The target was a DUF2513 domain-containing protein from Latilactobacillus.

Target sequence: MKLNHDCVRDVLLEIESFPLRDFPLQLADLKKTPDQYSLEDTVYSLQQLMDAGYITGTCKMDFAGNYMLIIRTITWEGNKFLDNIRNPKIWSETTTTVAKKVGNASLNILSSVASKLITSSLGL

Starting nanobody, numbered sequentially along the chain: QVQLVESGGGSVQAGGSLRLSCAASGNTDSISIIGWFRQAPGKEREGVAALDLDDDYAYYADSVKGRFTVSLDNAKNTVYLQMNSLKPEDTALYYCAAILRGSNTFLGSESSYAYWGQGTQVTVSA

This is the structural model for those sequences.
């Protein structure tokens, strides 16, 4: 399964759009990302965000083959990643740079590229 | 390293009850889920129940829903499978198995489970 980086960004933005009192979220609470991307891409993106430590939650497939997915919080590291990728111009440059130079990269590399582009844009 | 030991198997008549125990030892803090599998003679091993140890949520195969109940002993490290209204088709070797924290969990997939017990026999006569 190839990770869709735009799906990762958009699902994380959708999670952030919920007020704190709505947490924990279930997969069914996410309306936008599964409609724009496949359910499979959405679930894979959530699993990768959990493995990266950017969100906390659980993902199980029950005995009937249904996804049981709970999202508890965006972590400190997840908020740093999200703030780096929020700006559409930064995000476009991040994904283009990764695609051009290496073809594909981990979320850690995407975060590093986005952070560097932000510091450069600030003259730091 | 985790070790799992099943106990409580035996013979009962149809309609009877048994309670199986799964005692865990070793690095038990690494366990997120305890599952129960069974293998009838000549059949593939199949998942029947599971317990998430963090949120105490239980999962059941359709064939056992309403008859089997999984629970955790708060004295720790032991998960029970209460089997009620037993049928001859429940006759099998029953295993407990453990999923470690950080794994993606397909509860019915044997490959999700890192540790397995030796099994305990349950025989249900007509």
């Amino acid at each position: 399964m190839k990770l869709n980086h735009d799906c990762v960004r958009d699902v994380l933005l959708e999670i952030e759009s919920f007020p704190l009192r709505d947490f924990p979220l279930q997969l069914a609470d996410l309306k936008k990302t599964p409609d724009q991307y496949s359910l499979e891409d959405t679930v894979y993106s959530l699993q990768q965000l959990m493995d990266a430590g950017y969100i906390t939650g659980t993902c199980k497939m029950d005995f009937a083959g249904n996804y049981m997915l709970i999202i508890r919080t965006i972590t400190w590291e997840g908020n740093k990643f999200l703030d780096n990728i929020r700006n559409p111009k930064i995000w476009s440059e991040t994904t283009t740079t990764v695609a051009k130079k290496v073809g594909n990269a981990s979320l850690n590399i995407l975060s590093s590229v986005a952070s560097k582009l932000i510091t450069s844009s600030l003259g730091l | 390293q985790v070790q799992l030991v099943e106990s409580g198997g035996g013979s009962v008549q149809a309609g009877g009850s048994l309670r199986l125990s799964c005692a865990a030892s070793g690095n038990t803090d690494s366990i997120s889920i305890i599952g129960w599998f069974r293998q009838a003679p000549g059949k593939e091993r199949e998942g029947v129940a599971a317990l998430d140890l963090d949120d105490d949520y239980a999962y059941y195969a359709d064939s056992v829903k309403g008859r089997f109940t999984v629970s955790l002993d708060n004295a720790k490290n032991t998960v029970y499978l209460q089997m009620n209204s037993l049928k001859p088709e429940d006759t099998a070797l029953y295993y407990c198995a453990a999923i470690l924290r950080g794994s993606n969990t397909f509860l019915g997939s044997e490959s999700s489970y890192a540790y397995w017990g030796q099994g305990t026999q349950v025989t249900v006569s007509a």

All structures and binding effects described here were model predictions, and experiments might show something different.

The first variant carried L107D in the binder's CDR3, where L107 rested against the target's F63 and shared a backbone hydrogen bond with target M61. The swap was predicted to be damaging, and the starting design remained the baseline. The variant could not be placed reliably on the target, so its contacts were unknown. Aspartate is short and charged, and it probably made a poor substitute for a nonpolar side chain covering an aromatic ring.

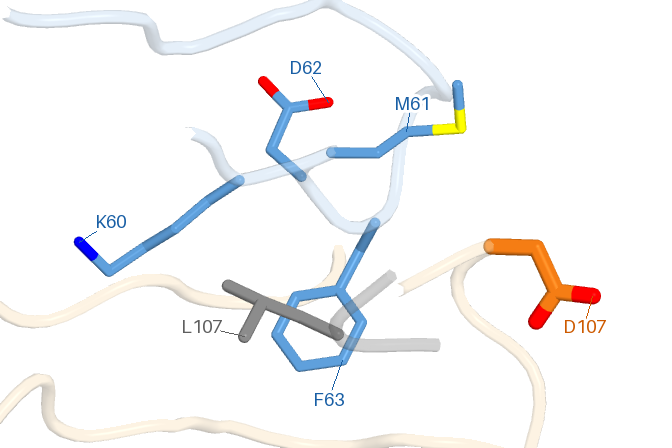
L107D laid onto the earlier design's pose near target K60, M61, D62 and F63, with the old side chain in gray, the new one in orange and the target's residues in blue. Only one of the repeated predictions is pictured each time, with dashes for its possible hydrogen bonds; some don't hold up in repeat predictions, and the text doesn't count them.

A50R changed a CDR2 alanine whose methyl group also lay against the target's F63. This variant scored below the baseline and was set aside. Its binding mode was uncertain. A spot where a methyl group already reached the target may have had too little room for arginine, which also brought a charge that would be costly to bury.

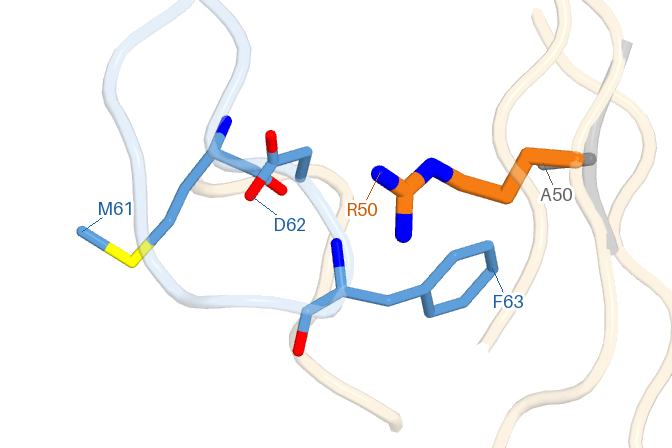
A50R laid onto the earlier design's pose, with target M61, D62 and F63.

L107S put a small polar residue in place of the binder leucine that touched target F63 and paired with the M61 backbone. The predicted effect was negative, and leucine was kept. No dependable model of the complex emerged. Because serine is neutral, aspartate's charge was unlikely to be the whole problem at this position, and the loss of leucine's nonpolar bulk could account for both results.

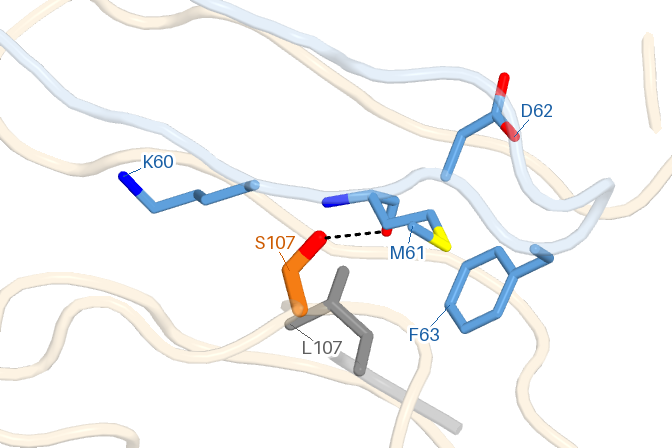
L107S with target K60, M61, D62 and F63.

With L107Q, the same contact with target F63 was handed to a side chain closer to leucine in size. The swap was expected to hurt binding and was not retained. Again the nanobody's position on the target was unresolved. Size alone apparently did not suffice, perhaps because a polar amide could not reproduce the fit of leucine's branched hydrocarbon tip.

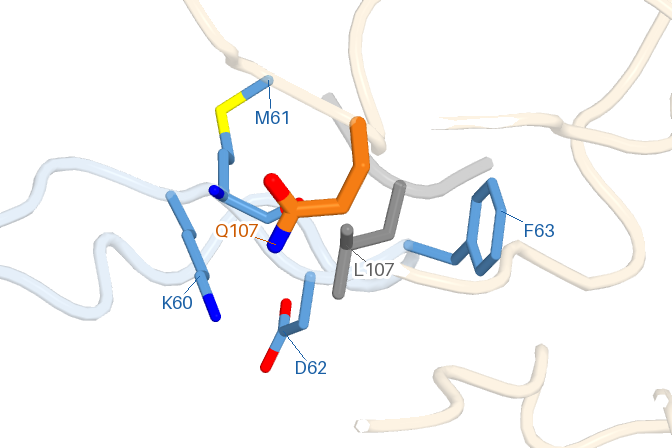
L107Q with target K60, M61, D62 and F63.

G108M added a side chain at the next CDR3 position, where glycine only grazed the target's M61 and F63. It was predicted to diminish binding, leaving the baseline unchanged. With no trustworthy arrangement of the two chains, the cause could only be inferred. Methionine may have crowded the target, or the loop may have needed a backbone conformation that glycine adopts more easily than other residues.

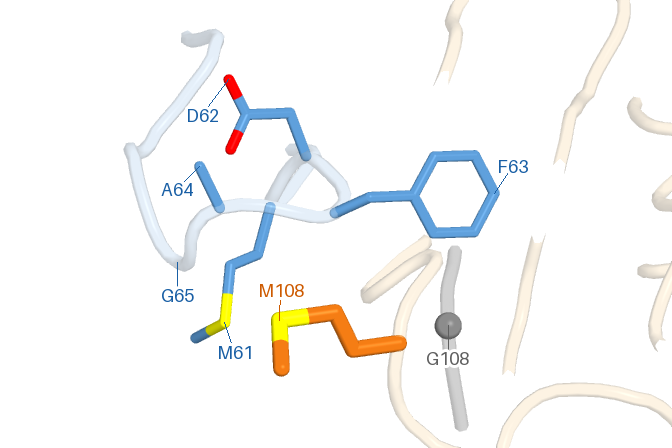
G108M with target M61, D62, F63, A64 and G65.

N104H replaced a CDR3 asparagine that made only glancing contact with Q47, in a helix of the target. The variant scored above the starting design and became the baseline. H104 lay against both Q47 and the target's strand residue C59. Elsewhere, binder Y57 gained contact with target M68, and binder S103 settled against target M50 and formed a hydrogen bond to D51. Binder T105 lost its packing on target K60 and one hydrogen bond to the C59 backbone. The flat imidazole ring probably filled the space between helix and strand better than asparagine had, although the rearrangement around it may also have contributed.

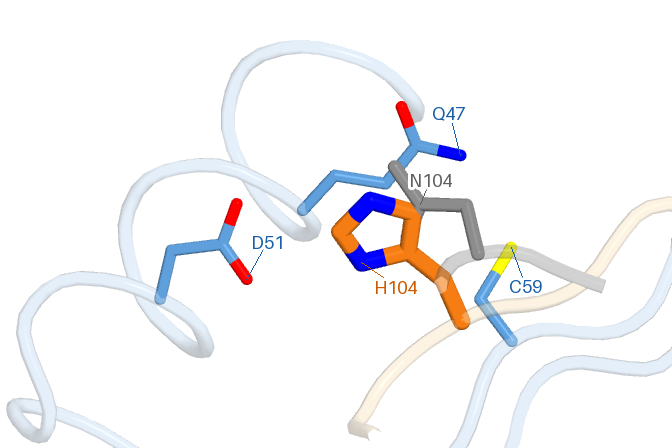
N104H with target Q47, D51 and C59.

On this new baseline, A50F introduced an aromatic ring where the binder's alanine met the target's F63. It was predicted to be severely damaging, and alanine stayed. The variant had no well-defined position on the target. Two phenylalanines can pack favorably, but only if there is room for both rings. Since a charged and a nonpolar replacement had both scored below alanine, their shared bulk was the likeliest cause.

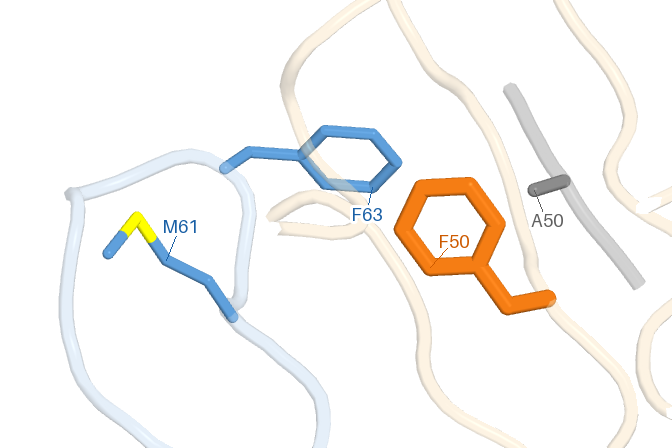
A50F with target M61 and F63.

Y59I altered a CDR2 tyrosine that spanned the target's K60, F63 and M68. The variant scored far below the baseline and was dropped. The modelled complex was too uncertain for new contacts to be assigned. Isoleucine preserved nonpolar character, but its shorter, branched side chain presumably could not cover the same stretch of target as a broad aromatic ring.

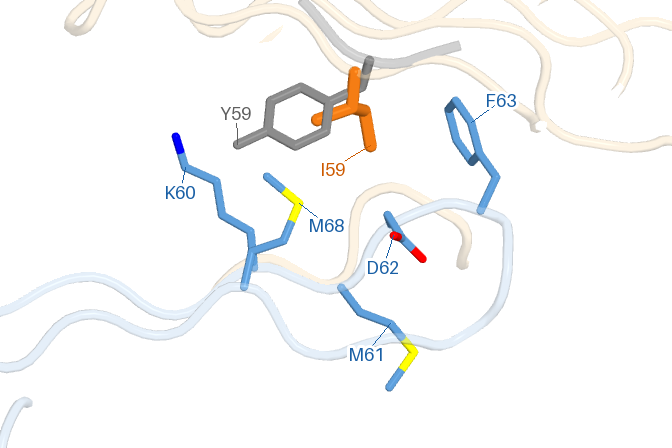
Y59I with target K60, M61, D62, F63 and M68.

T105P changed a CDR3 threonine whose backbone was hydrogen-bonded to the backbones of target C59 and M61. The swap was predicted to boost binding greatly, and it joined N104H in the baseline. Proline, which has no amide hydrogen to donate, lost the bond to C59 but kept the one to M61 and packed against target K60. Binder L107 also gained contact with K60, while H104 reached target M50 and formed a hydrogen bond to the backbone of Q47. Binder S103 gave up its contact with M50, its hydrogen bond to D51 and a backbone pairing with C59. Proline may have stiffened the loop in a shape that suited the target, with that rigidity and the added packing outweighing the lost hydrogen bonds.

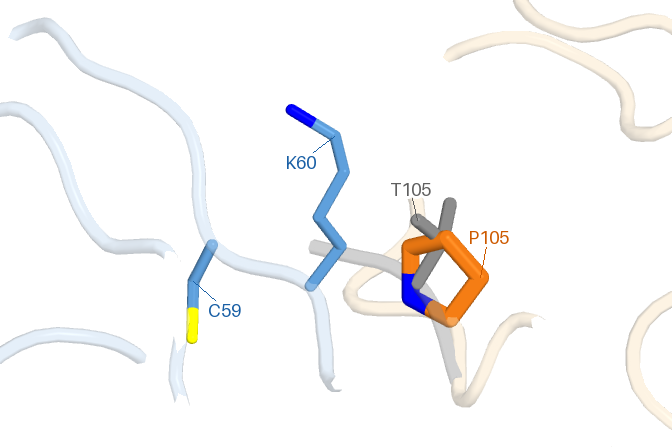
T105P with target C59 and K60.

S103P placed another proline in CDR3, at a serine that by then only brushed the target's C59. Its predicted effect was strongly negative, so serine was retained. P103 made only marginal contact with target D51, and binder D52 gained packing against target K60. These small changes did not explain so large a loss. One possibility was that proline restricted the backbone here in a way that was incompatible with the loop's bound shape.

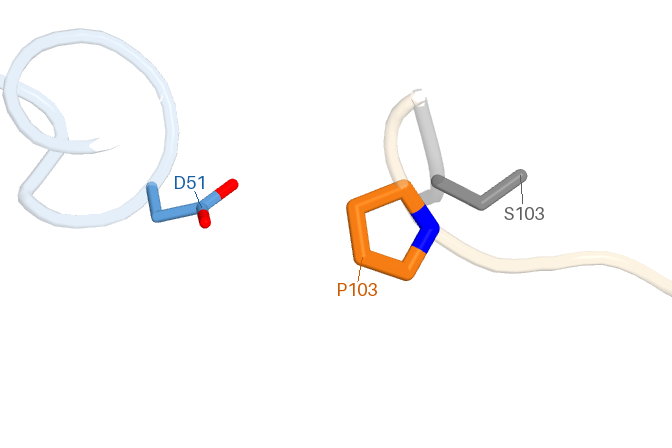
S103P with target D51.

T28I lay in the binder's CDR1, at a threonine with no persistent contact with the target. It was predicted to be tolerated, scoring about level with the baseline, and was not carried forward. Isoleucine did not engage the target either, which probably explained why exchanging a polar side chain for a nonpolar one mattered so little.

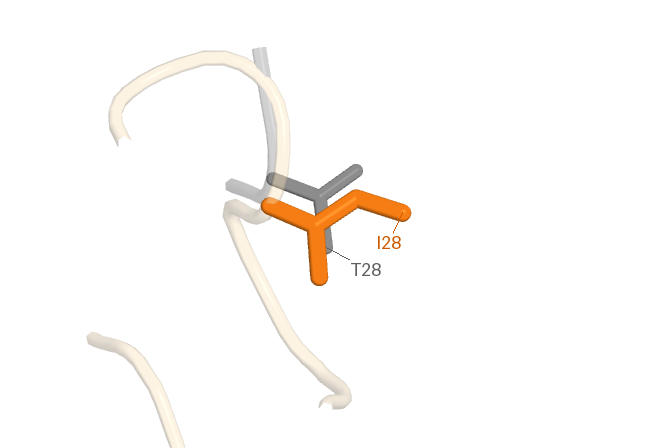
T28I, with no target residue close enough to be drawn.

S112Y enlarged a CDR3 serine that likewise had no lasting contact with the target. The swap was predicted to be advantageous and was added to N104H and T105P in the baseline. Y112 made no stable contact with the target, so the interface offered no explanation for the gain. The ring might have supported the loop from within the nanobody, but this remained conjecture.

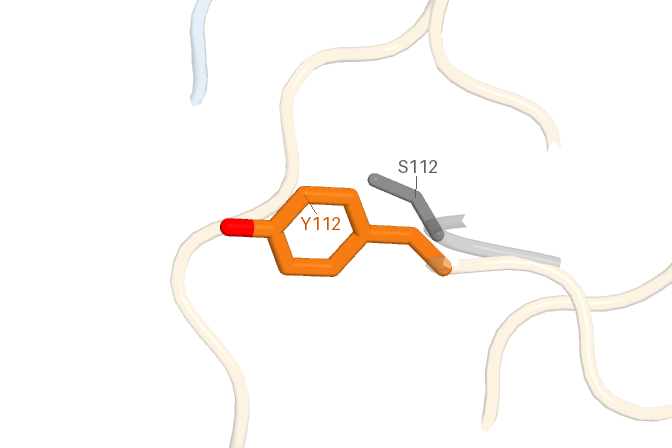
S112Y, with no target residue close enough to be drawn.

T28I was then tried on the baseline containing Y112, in which binder T28 still made no regular contact with the target. The predicted effect was neutral, and threonine was again kept. I28 remained out of steady contact, suggesting that this position contributed little in either background.

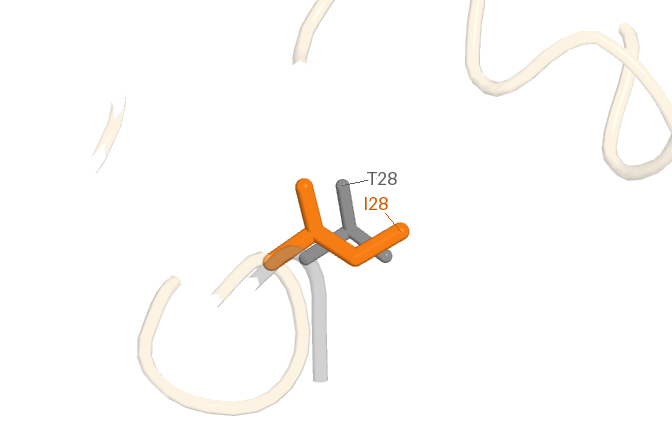
T28I in the design carrying Y112, with no target residue close enough to be drawn.

L107V shortened the binder leucine, which now packed against both K60 and F63 of the target while holding its backbone hydrogen bond to M61. This swap was expected to hurt binding substantially and was rejected. V107 preserved the hydrogen bond and the F63 contact, and it touched target D62, but it no longer packed on K60. Binder Y59 lost its contact with K60 as well. Valine is one carbon shorter and branches closer to the backbone, so it probably could not bridge K60 and F63. Taken with the aspartate, serine and glutamine variants, this suggested that the position needed leucine's reach and shape as well as its nonpolar character.

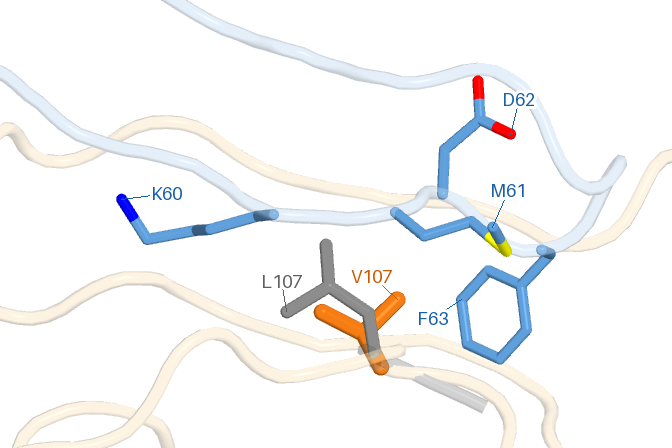
L107V with target K60, M61, D62 and F63.

S32G removed the side chain of a CDR1 serine that had no sustained contact with the target. The variant scored below the baseline and was not adopted. G32 did not engage the target either, but binder Y57 lost its contact with target M68. The effect was presumably indirect, with a more flexible CDR1 perhaps unsettling the neighboring CDR2.

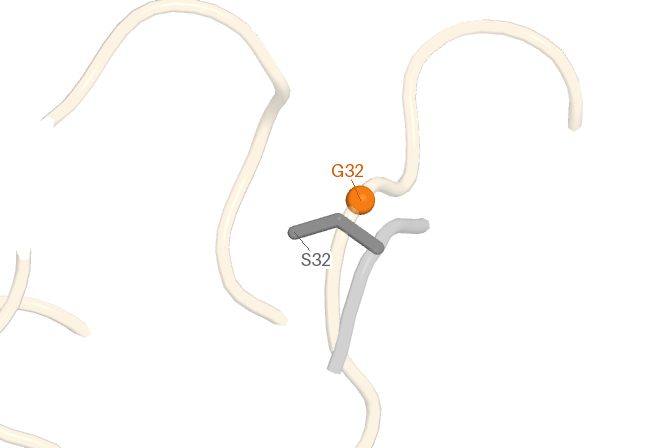
S32G, with no target residue close enough to be drawn.

The best design overall was N104H+T105P+S112Y, which scored far above the starting nanobody and had a confidently predicted interface.

Final sequence: QVQLVESGGGSVQAGGSLRLSCAASGNTDSISIIGWFRQAPGKEREGVAALDLDDDYAYYADSVKGRFTVSLDNAKNTVYLQMNSLKPEDTALYYCAAILRGSHPFLGSESYYAYWGQGTQVTVSA

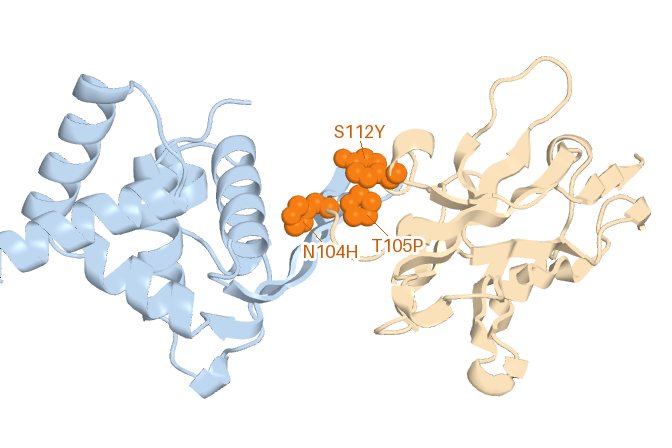
The whole final complex, with the target in pale blue, the binder in pale orange and the side chains that differ from the start as orange spheres.

The predictions favored a binder that ran its CDR3 along the target's C59 to M61 strand and surrounded K60 and F63 with closely fitting side chains. Binder P105 and L107 formed backbone hydrogen bonds with target M61, and F106 packed against that residue. Target K60 was flanked by binder I33, Y59, P105 and L107, and its charge was met by a salt bridge from D52. Target F63 was best served by a small residue at binder position 50, an aromatic ring at 59 and leucine at 107. Binder Y59 also touched target D62 and, together with Y57, covered M68. On the helical side, the models preferred histidine at 104, which packed against target Q47, M50 and C59 and formed hydrogen bonds with D51 and the Q47 backbone. Proline was favored over threonine at 105, and tyrosine over serine at 112, although the latter had no steady target contact.

The predictions argued against bulky residues at binder position 50, polar or shorter replacements for L107, isoleucine in place of Y59, methionine at 108, proline at 103 and glycine at 32. Added hydrophobicity alone was a poor guide, and near K60 and F63 the size and shape of each side chain appeared to matter as much as its chemistry.